Student: The target is an antibiotic biosynthesis monooxygenase from Actinomycetota, possibly just one domain: MHCSVWRFEGDPDELERRYLGMLAEIPESNHLLHVAARTPQGLLIFDTCPSADAYRAFFEPGGPVMALFEKHGLIPTSREDHPVIRAYGSFSRLDEGTPTP

The starting binder is this nanobody, numbered sequentially along its chain: QVQLVESGGGLVQAGGSLRLSCAASGFTFSSYIMRWYRQAPGKEREWVAAIASDGSKTYYADSVKGRFTISRDNAKNTVYLQMNSLKPEDTAVYYCNVLVEVGNGLFFTYWGQGTQVTVSA

Backbone model:
Amino acid sequence: MHCSVWRFEGDPDELERRYLGMLAEIPESNHLLHVAARTPQGLLIFDTCPSADAYRAFFEPGGPVMALFEKHGLIPTSREDHPVIRAYGSFSRLDEGTPTP
Amino acid sequence: QVQLVESGGGLVQAGGSLRLSCAASGFTFSSYIMRWYRQAPGKEREWVAAIASDGSKTYYADSVKGRFTISRDNAKNTVYLQMNSLKPEDTAVYYCNVLVEVGNGLFFTYWGQGTQVTVSA
Repeated sequence: MHCSVWRFEGDPDELERRYLGMLAEIPESNHLLHVAARTPQGLLIFDTCPSADAYRAFFEPGGPVMALFEKHGLIPTSREDHPVIRAYGSFSRLDEGTPTP
Repeated sequence: QVQLVESGGGLVQAGGSLRLSCAASGFTFSSYIMRWYRQAPGKEREWVAAIASDGSKTYYADSVKGRFTISRDNAKNTVYLQMNSLKPEDTAVYYCNVLVEVGNGLFFTYWGQGTQVTVSA
């Protein structure tokens, strides 16, 4: 399992708008965890992927996801990729699959 | 040390053409996607085009599709932007850019200093 931390420096309101615009062009994927957060400096994205091969398919230089980031003006300042020691939780699937009352 | 140097900018009349070059050094050029951006006066920097590491796929902003062509020569560590049918709206400083691994799993974005393109009416 791999994780990445993407940092985008800029106006947080503008970066959030661009991020939401990008998501409208891509169906949500089967990531184990995807978190996008506002920071005072801009936008932070934390992702996990089940394997190095799955990660490579989404985040490899020359891949279509990287080109879509650029199309929507999401210029990363930095990225950190690390092996995951432990991950647990149920945020993304519960939010989407939770039945309405 | 990662270094990007753009060249080929200048003054051109509307409808004209220019070819920009970006010479890269300090990283394994053939392993990375390369990108062009531009910044017009008083505006934020905007994406123009991207090319896959092996040149097999290209991507363009809607405003330049059909007029601009990105290409690369991995033997010369150089990325190009051929700009045809130029419009006054294309006036900007043009930058090349790369996101490069500089440590184990640590990546940073690097920019060139830019080259000015001015398109007169």

Where do they meet?

Tutor: All structures and outcomes here are computed predictions, with no laboratory measurement behind them. The binder's CDR3 runs alongside a target strand, from Thr77 to Asp81. Its CDR1, CDR2 and framework cover the target's Pro61 loop, the helix bearing Ala67, Glu70 and Lys71, and nearby Ile75.

Student: What do Y59M and N104G do? Tyr59 in CDR2 rests on target Ala67, while Asn104 in CDR3 has no steady partner.

Tutor: Together they are predicted to be advantageous, making this design the current lead. Met59 reaches both Ala67 and Pro61 of the target, and Gly104 grazes Asp81 and His82. A flexible methionine or a freer loop could help, but their effects aren't separated.

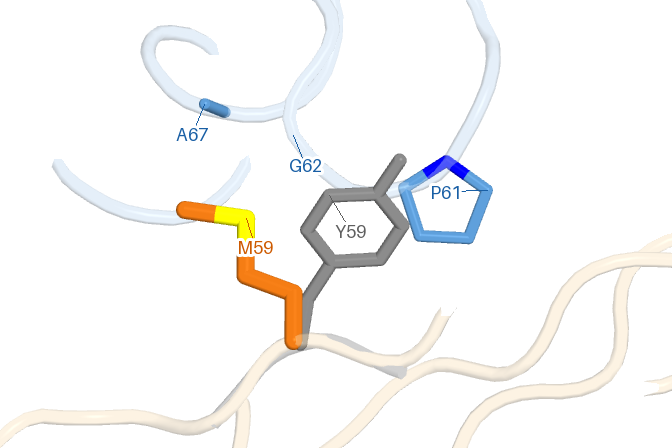
Y59M near target Pro61 and Ala67, with the old side chain gray and overlaid on the new pose, the new one orange and target residues blue. The close-ups each come from a single predicted structure, whose polar contacts are dashed; the description keeps to bonds found in a majority of the models.

Student: And I33R? Ile33 in CDR1 lies against target Pro61.

Tutor: This is predicted to be strongly advantageous and joins the current lead. Arg33 packs against target Met66 and forms a salt bridge to Glu70, where the binder's Arg35 also packs. A long, positive side chain probably helps by reaching a carboxylate that isoleucine cannot pair with.

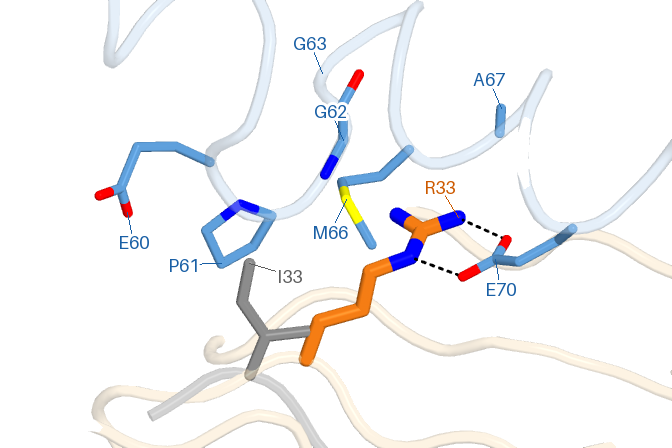
I33R with target Pro61, Met66 and Glu70.

Student: How about R35Y with L99P? Arg35 in CDR1 pairs with target Glu70, and Leu99 in CDR3 touches target Trp6.

Tutor: The prediction is severely damaging, with no reliable binding pose. Tyrosine lacks the charge and proline restricts the backbone, so either could be responsible.

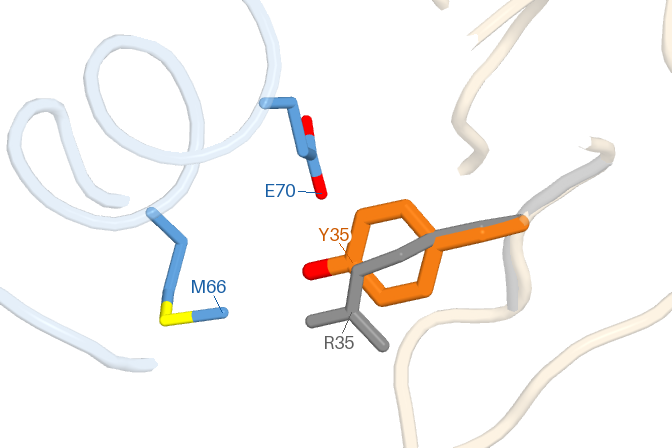
R35Y on the earlier pose, beside target Met66 and Glu70.

Student: What of G105A and T109K in CDR3? Gly105 hydrogen-bonds to target Asp81 through the backbone, while Thr109 bonds to the backbones of Pro76 and Thr77.

Tutor: They are predicted to be highly damaging, and the binder cannot be placed confidently. Both residues fasten CDR3 to the target strand, where larger side chains may not fit.

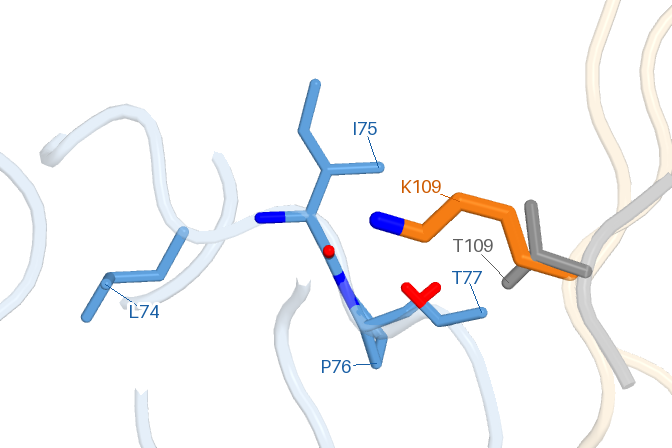
T109K on the earlier pose, near target Pro76 and Thr77.

Student: Suppose we take S53K and F107Y. Ser53 in CDR2 brushes target Pro61; Phe107 in CDR3 lies on target Arg79, their backbones hydrogen-bonded.

Tutor: That design is predicted to be very damaging, leaving no dependable complex. Lysine's length or tyrosine's hydroxyl might be awkward, but the contacts don't settle it.

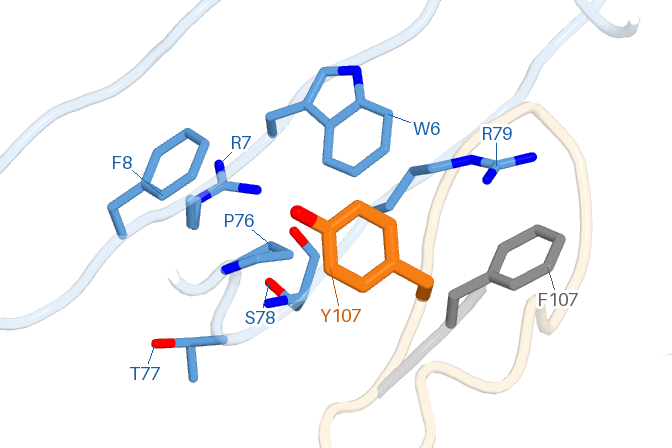
F107Y on the earlier pose, near target Ser78 and Arg79.

Student: What happens with F108Q? Phe108 in CDR3 covers target Ser78.

Tutor: It is predicted to be strongly damaging. Gln108 only skims target Thr77 and Ser78, while the binder's Ala52 loses Pro61 and its Leu99 loses Trp6. The broad ring seems to steady the wider interface, even though its own partner is small and polar.

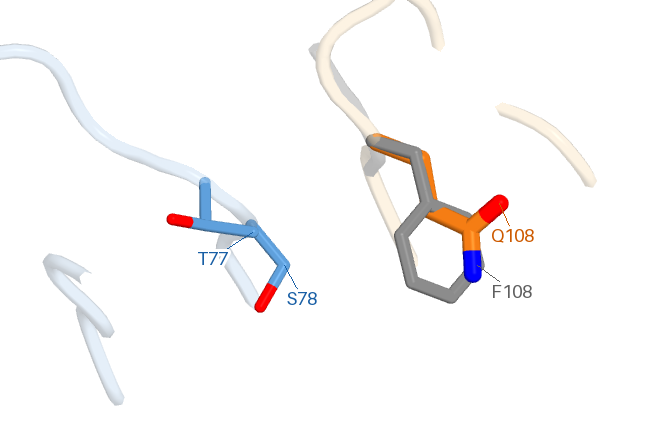
F108Q with target Thr77 and Ser78.

Student: And R33L with A52P? Arg33 engages target Met66 and Glu70, and Ala52 in CDR2 touches target Pro61.

Tutor: Heavily damaging, by prediction. Leu33 settles on Pro61, Pro52 finds no steady partner, and the binder's Leu99 leaves target Trp6. Losing the salt bridge is a likely cause, though proline may contribute.

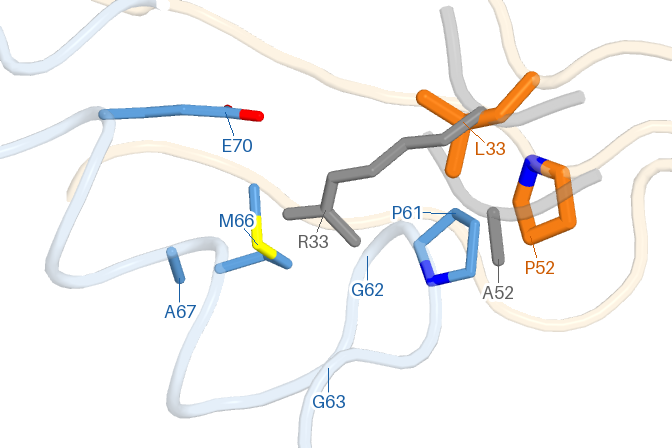
R33L and A52P near target Pro61, Met66 and Glu70.

Student: What if that same Arg33 alone changes, as R33Y?

Tutor: This too is predicted to be very damaging. Tyr33 lies on target Pro61 and Gly62, and the binder's Ala52 loses Pro61. Framework Trp47 gains a hydrogen bond to target Glu70, apparently a poor replacement for the charge pair.

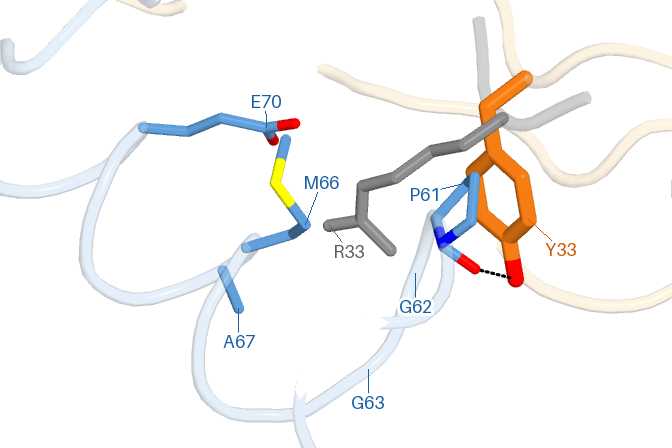
R33Y with target Pro61, Gly62 and Glu70.

Student: How does A50K fare? Ala50 in CDR2 makes only glancing contact with target Glu70.

Tutor: The substitution is predicted to be severely damaging, and no convincing pose emerges. Lysine complements glutamate in charge, but there may be no room for it with the binder's Arg33 and Arg35 already there.

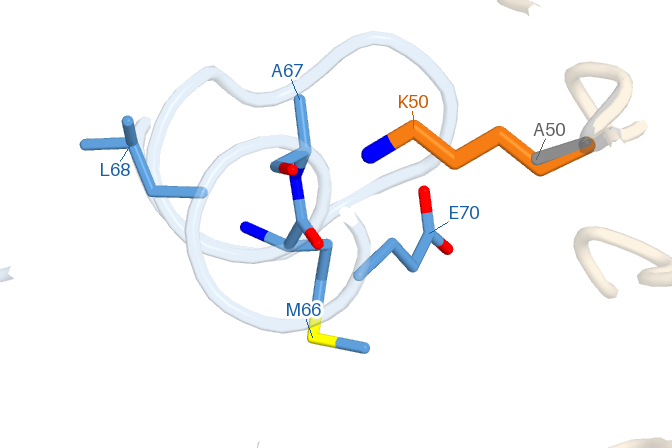
A50K on the earlier pose, near target Ala67 and Glu70.

Student: What about F108Q with T109H, changing the residues on target Ser78 and on Pro76 and Thr77?

Tutor: The pair is predicted to be highly damaging, without a trustworthy pose. F108Q is already costly alone, so this says little about histidine.

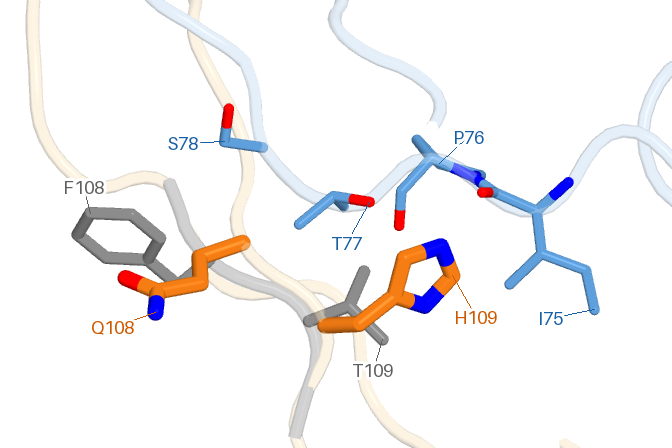
F108Q and T109H on the earlier pose, along target Pro76 to Ser78.

Student: Take L99K and L106K. These CDR3 leucines contact target Trp6 and Glu80, respectively.

Tutor: A strongly damaging result is predicted, and the binder's placement becomes uncertain. Burying a charge against Trp6 could be costly, and any attraction between Lys106 and Glu80 fails to rescue the design.

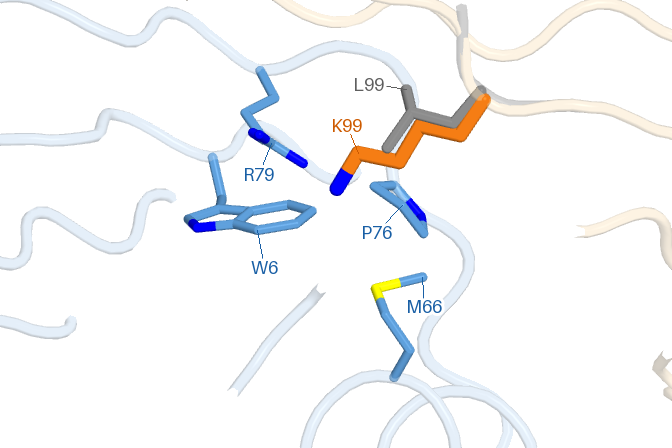
L99K on the earlier pose, near target Trp6 and Arg79.

Student: And R33H with S53G? Arg33 meets target Met66 and Glu70, while Ser53 just reaches Pro61.

Tutor: They are predicted to be very damaging. His33 rests on Pro61, and Gly53 has no lasting contact. Histidine is shorter and mostly neutral, so the missing salt bridge is again a plausible reason.

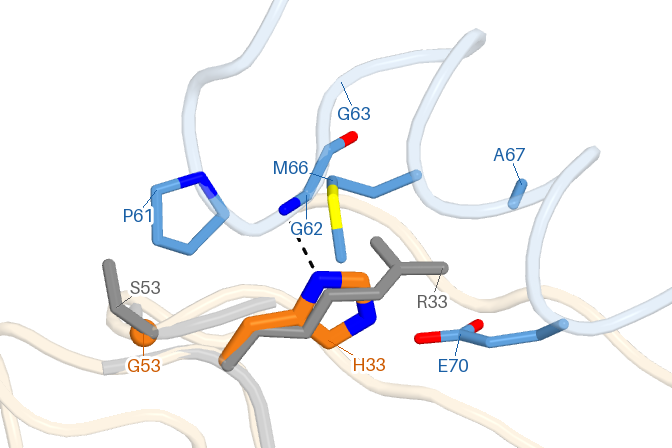
R33H and S53G near target Pro61 and Glu70.

Student: What does R35Y do alone, replacing the other arginine paired with target Glu70?

Tutor: It is predicted to be severely damaging even without L99P, and again yields no reliable pose. Glu70 appears to need both arginines, though the ring's bulk may also matter.

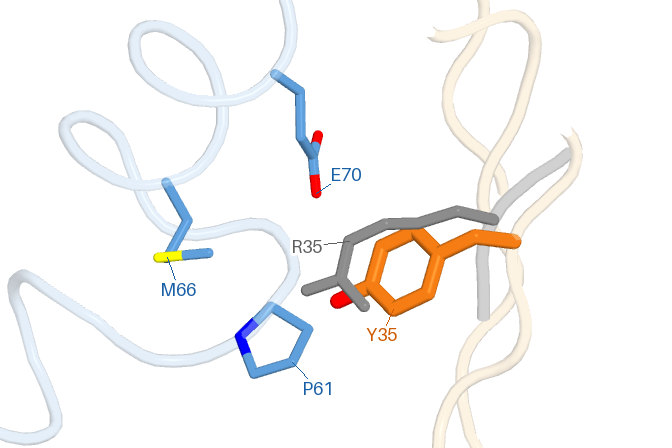
R35Y with target Pro61, Met66 and Glu70.

Student: How about G104D and L106W? Gly104 skims target Asp81 and His82, and Leu106 lies against Glu80.

Tutor: The design is predicted to be highly damaging, with no well-defined complex. Aspartate could be repelled by this acidic stretch, or tryptophan could crowd it.

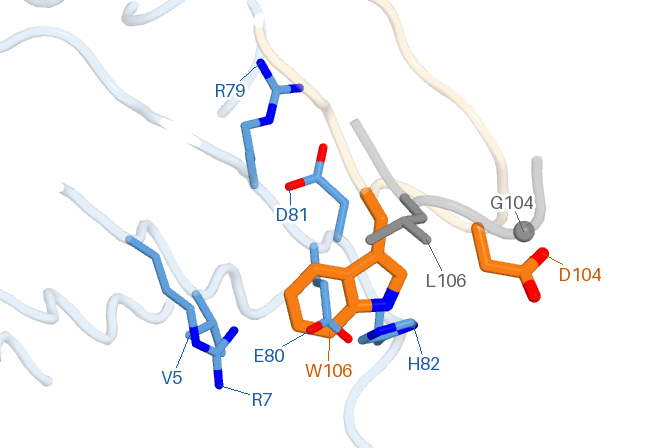
G104D and L106W on the earlier pose, near target Glu80, Asp81 and His82.

Student: What about M59Y with F107W? Met59 touches target Ala67, and Phe107 has its packing and backbone bond with Arg79.

Tutor: This combination is predicted to be advantageous and becomes the current lead. Tyr59 stays on Ala67, while Trp107 keeps both Arg79 interactions and adds a hydrogen bond to target Asp81. The binder's Trp47 gains target Lys71, and its Ala52 loses Pro61. Tryptophan offers a broad ring and a hydrogen-bond donor, which may explain the gain, but the restored tyrosine could share the credit.

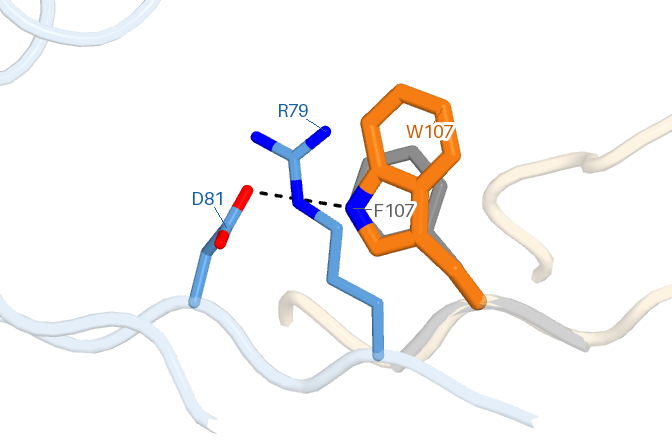
F107W with target Arg79 and Asp81.

Student: And F108E with T109G? Phe108 still covers target Ser78, and Thr109 holds Pro76 and Thr77.

Tutor: Strongly damaging is the prediction, with no credible pose. Glutamate removes the ring, while glycine loses threonine's hydroxyl and may loosen the strand pairing.

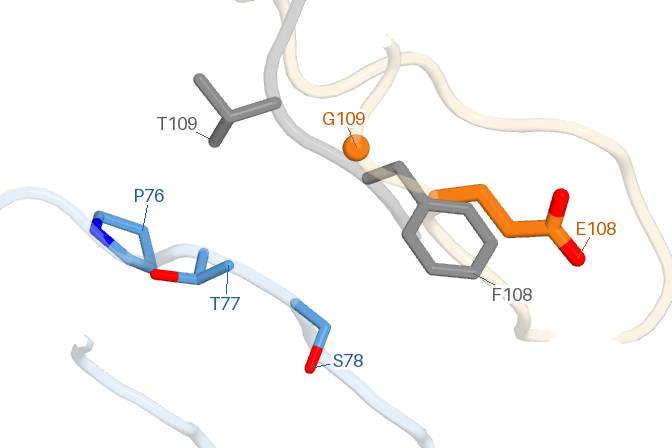
F108E and T109G on the earlier pose, along target Pro76 to Ser78.

Student: What of R33H with R35W? In the current lead both arginines pair with target Glu70, and Arg33 also touches Met66 and pairs with Glu60.

Tutor: These substitutions are predicted to be very damaging. His33 lies against Glu60 and Pro61, while Trp35 contacts Met66 and Glu70 and hydrogen-bonds to the latter. Those contacts apparently cannot replace the salt bridges.

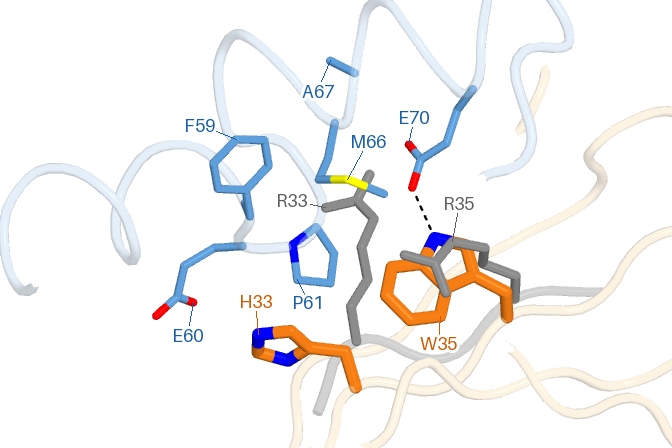
R33H and R35W near target Glu60, Pro61, Met66 and Glu70.

Student: Which design is best overall?

Tutor: The one carrying I33R, N104G and F107W, with Tyr59 restored. It has a confidently modelled interface and is predicted to be strongly advantageous over the start: QVQLVESGGGLVQAGGSLRLSCAASGFTFSSYRMRWYRQAPGKEREWVAAIASDGSKTYYADSVKGRFTISRDNAKNTVYLQMNSLKPEDTAVYYCNVLVEVGGGLWFTYWGQGTQVTVSA

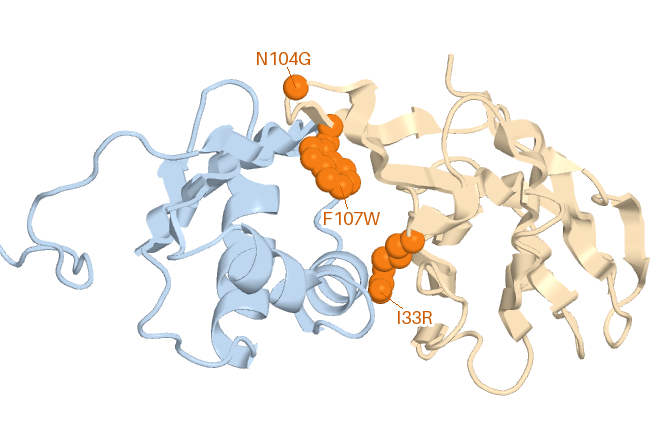
The whole final complex, with the target pale blue, the binder pale orange and side chains that differ from the start as orange spheres.

Student: So what does this target want from a binder?

Tutor: The predictions favor arginines at binder positions 33 and 35, facing target Glu70, with Arg33 also reaching Glu60. They also favor a CDR3 paired with the target strand through Gly105, Trp107 and Thr109, and a large nonpolar ring at 108 over Ser78.

The best design keeps leucines against target Trp6 and Glu80, and glycine at 104, though these positions change only in paired substitutions. Binder position 59 accepts tyrosine or methionine against Ala67. In the framework, never varied here, Tyr37 and Trp111 cover target Ile75, Trp47 lies on Glu70 and Lys71, and Glu44 pairs with Arg18.

The clearest things to avoid, by prediction, are neutral replacements for either arginine, a polar residue at 108 and lysine at 50. Positive charge seems to help only where it has both the reach and the room to meet the target's glutamates.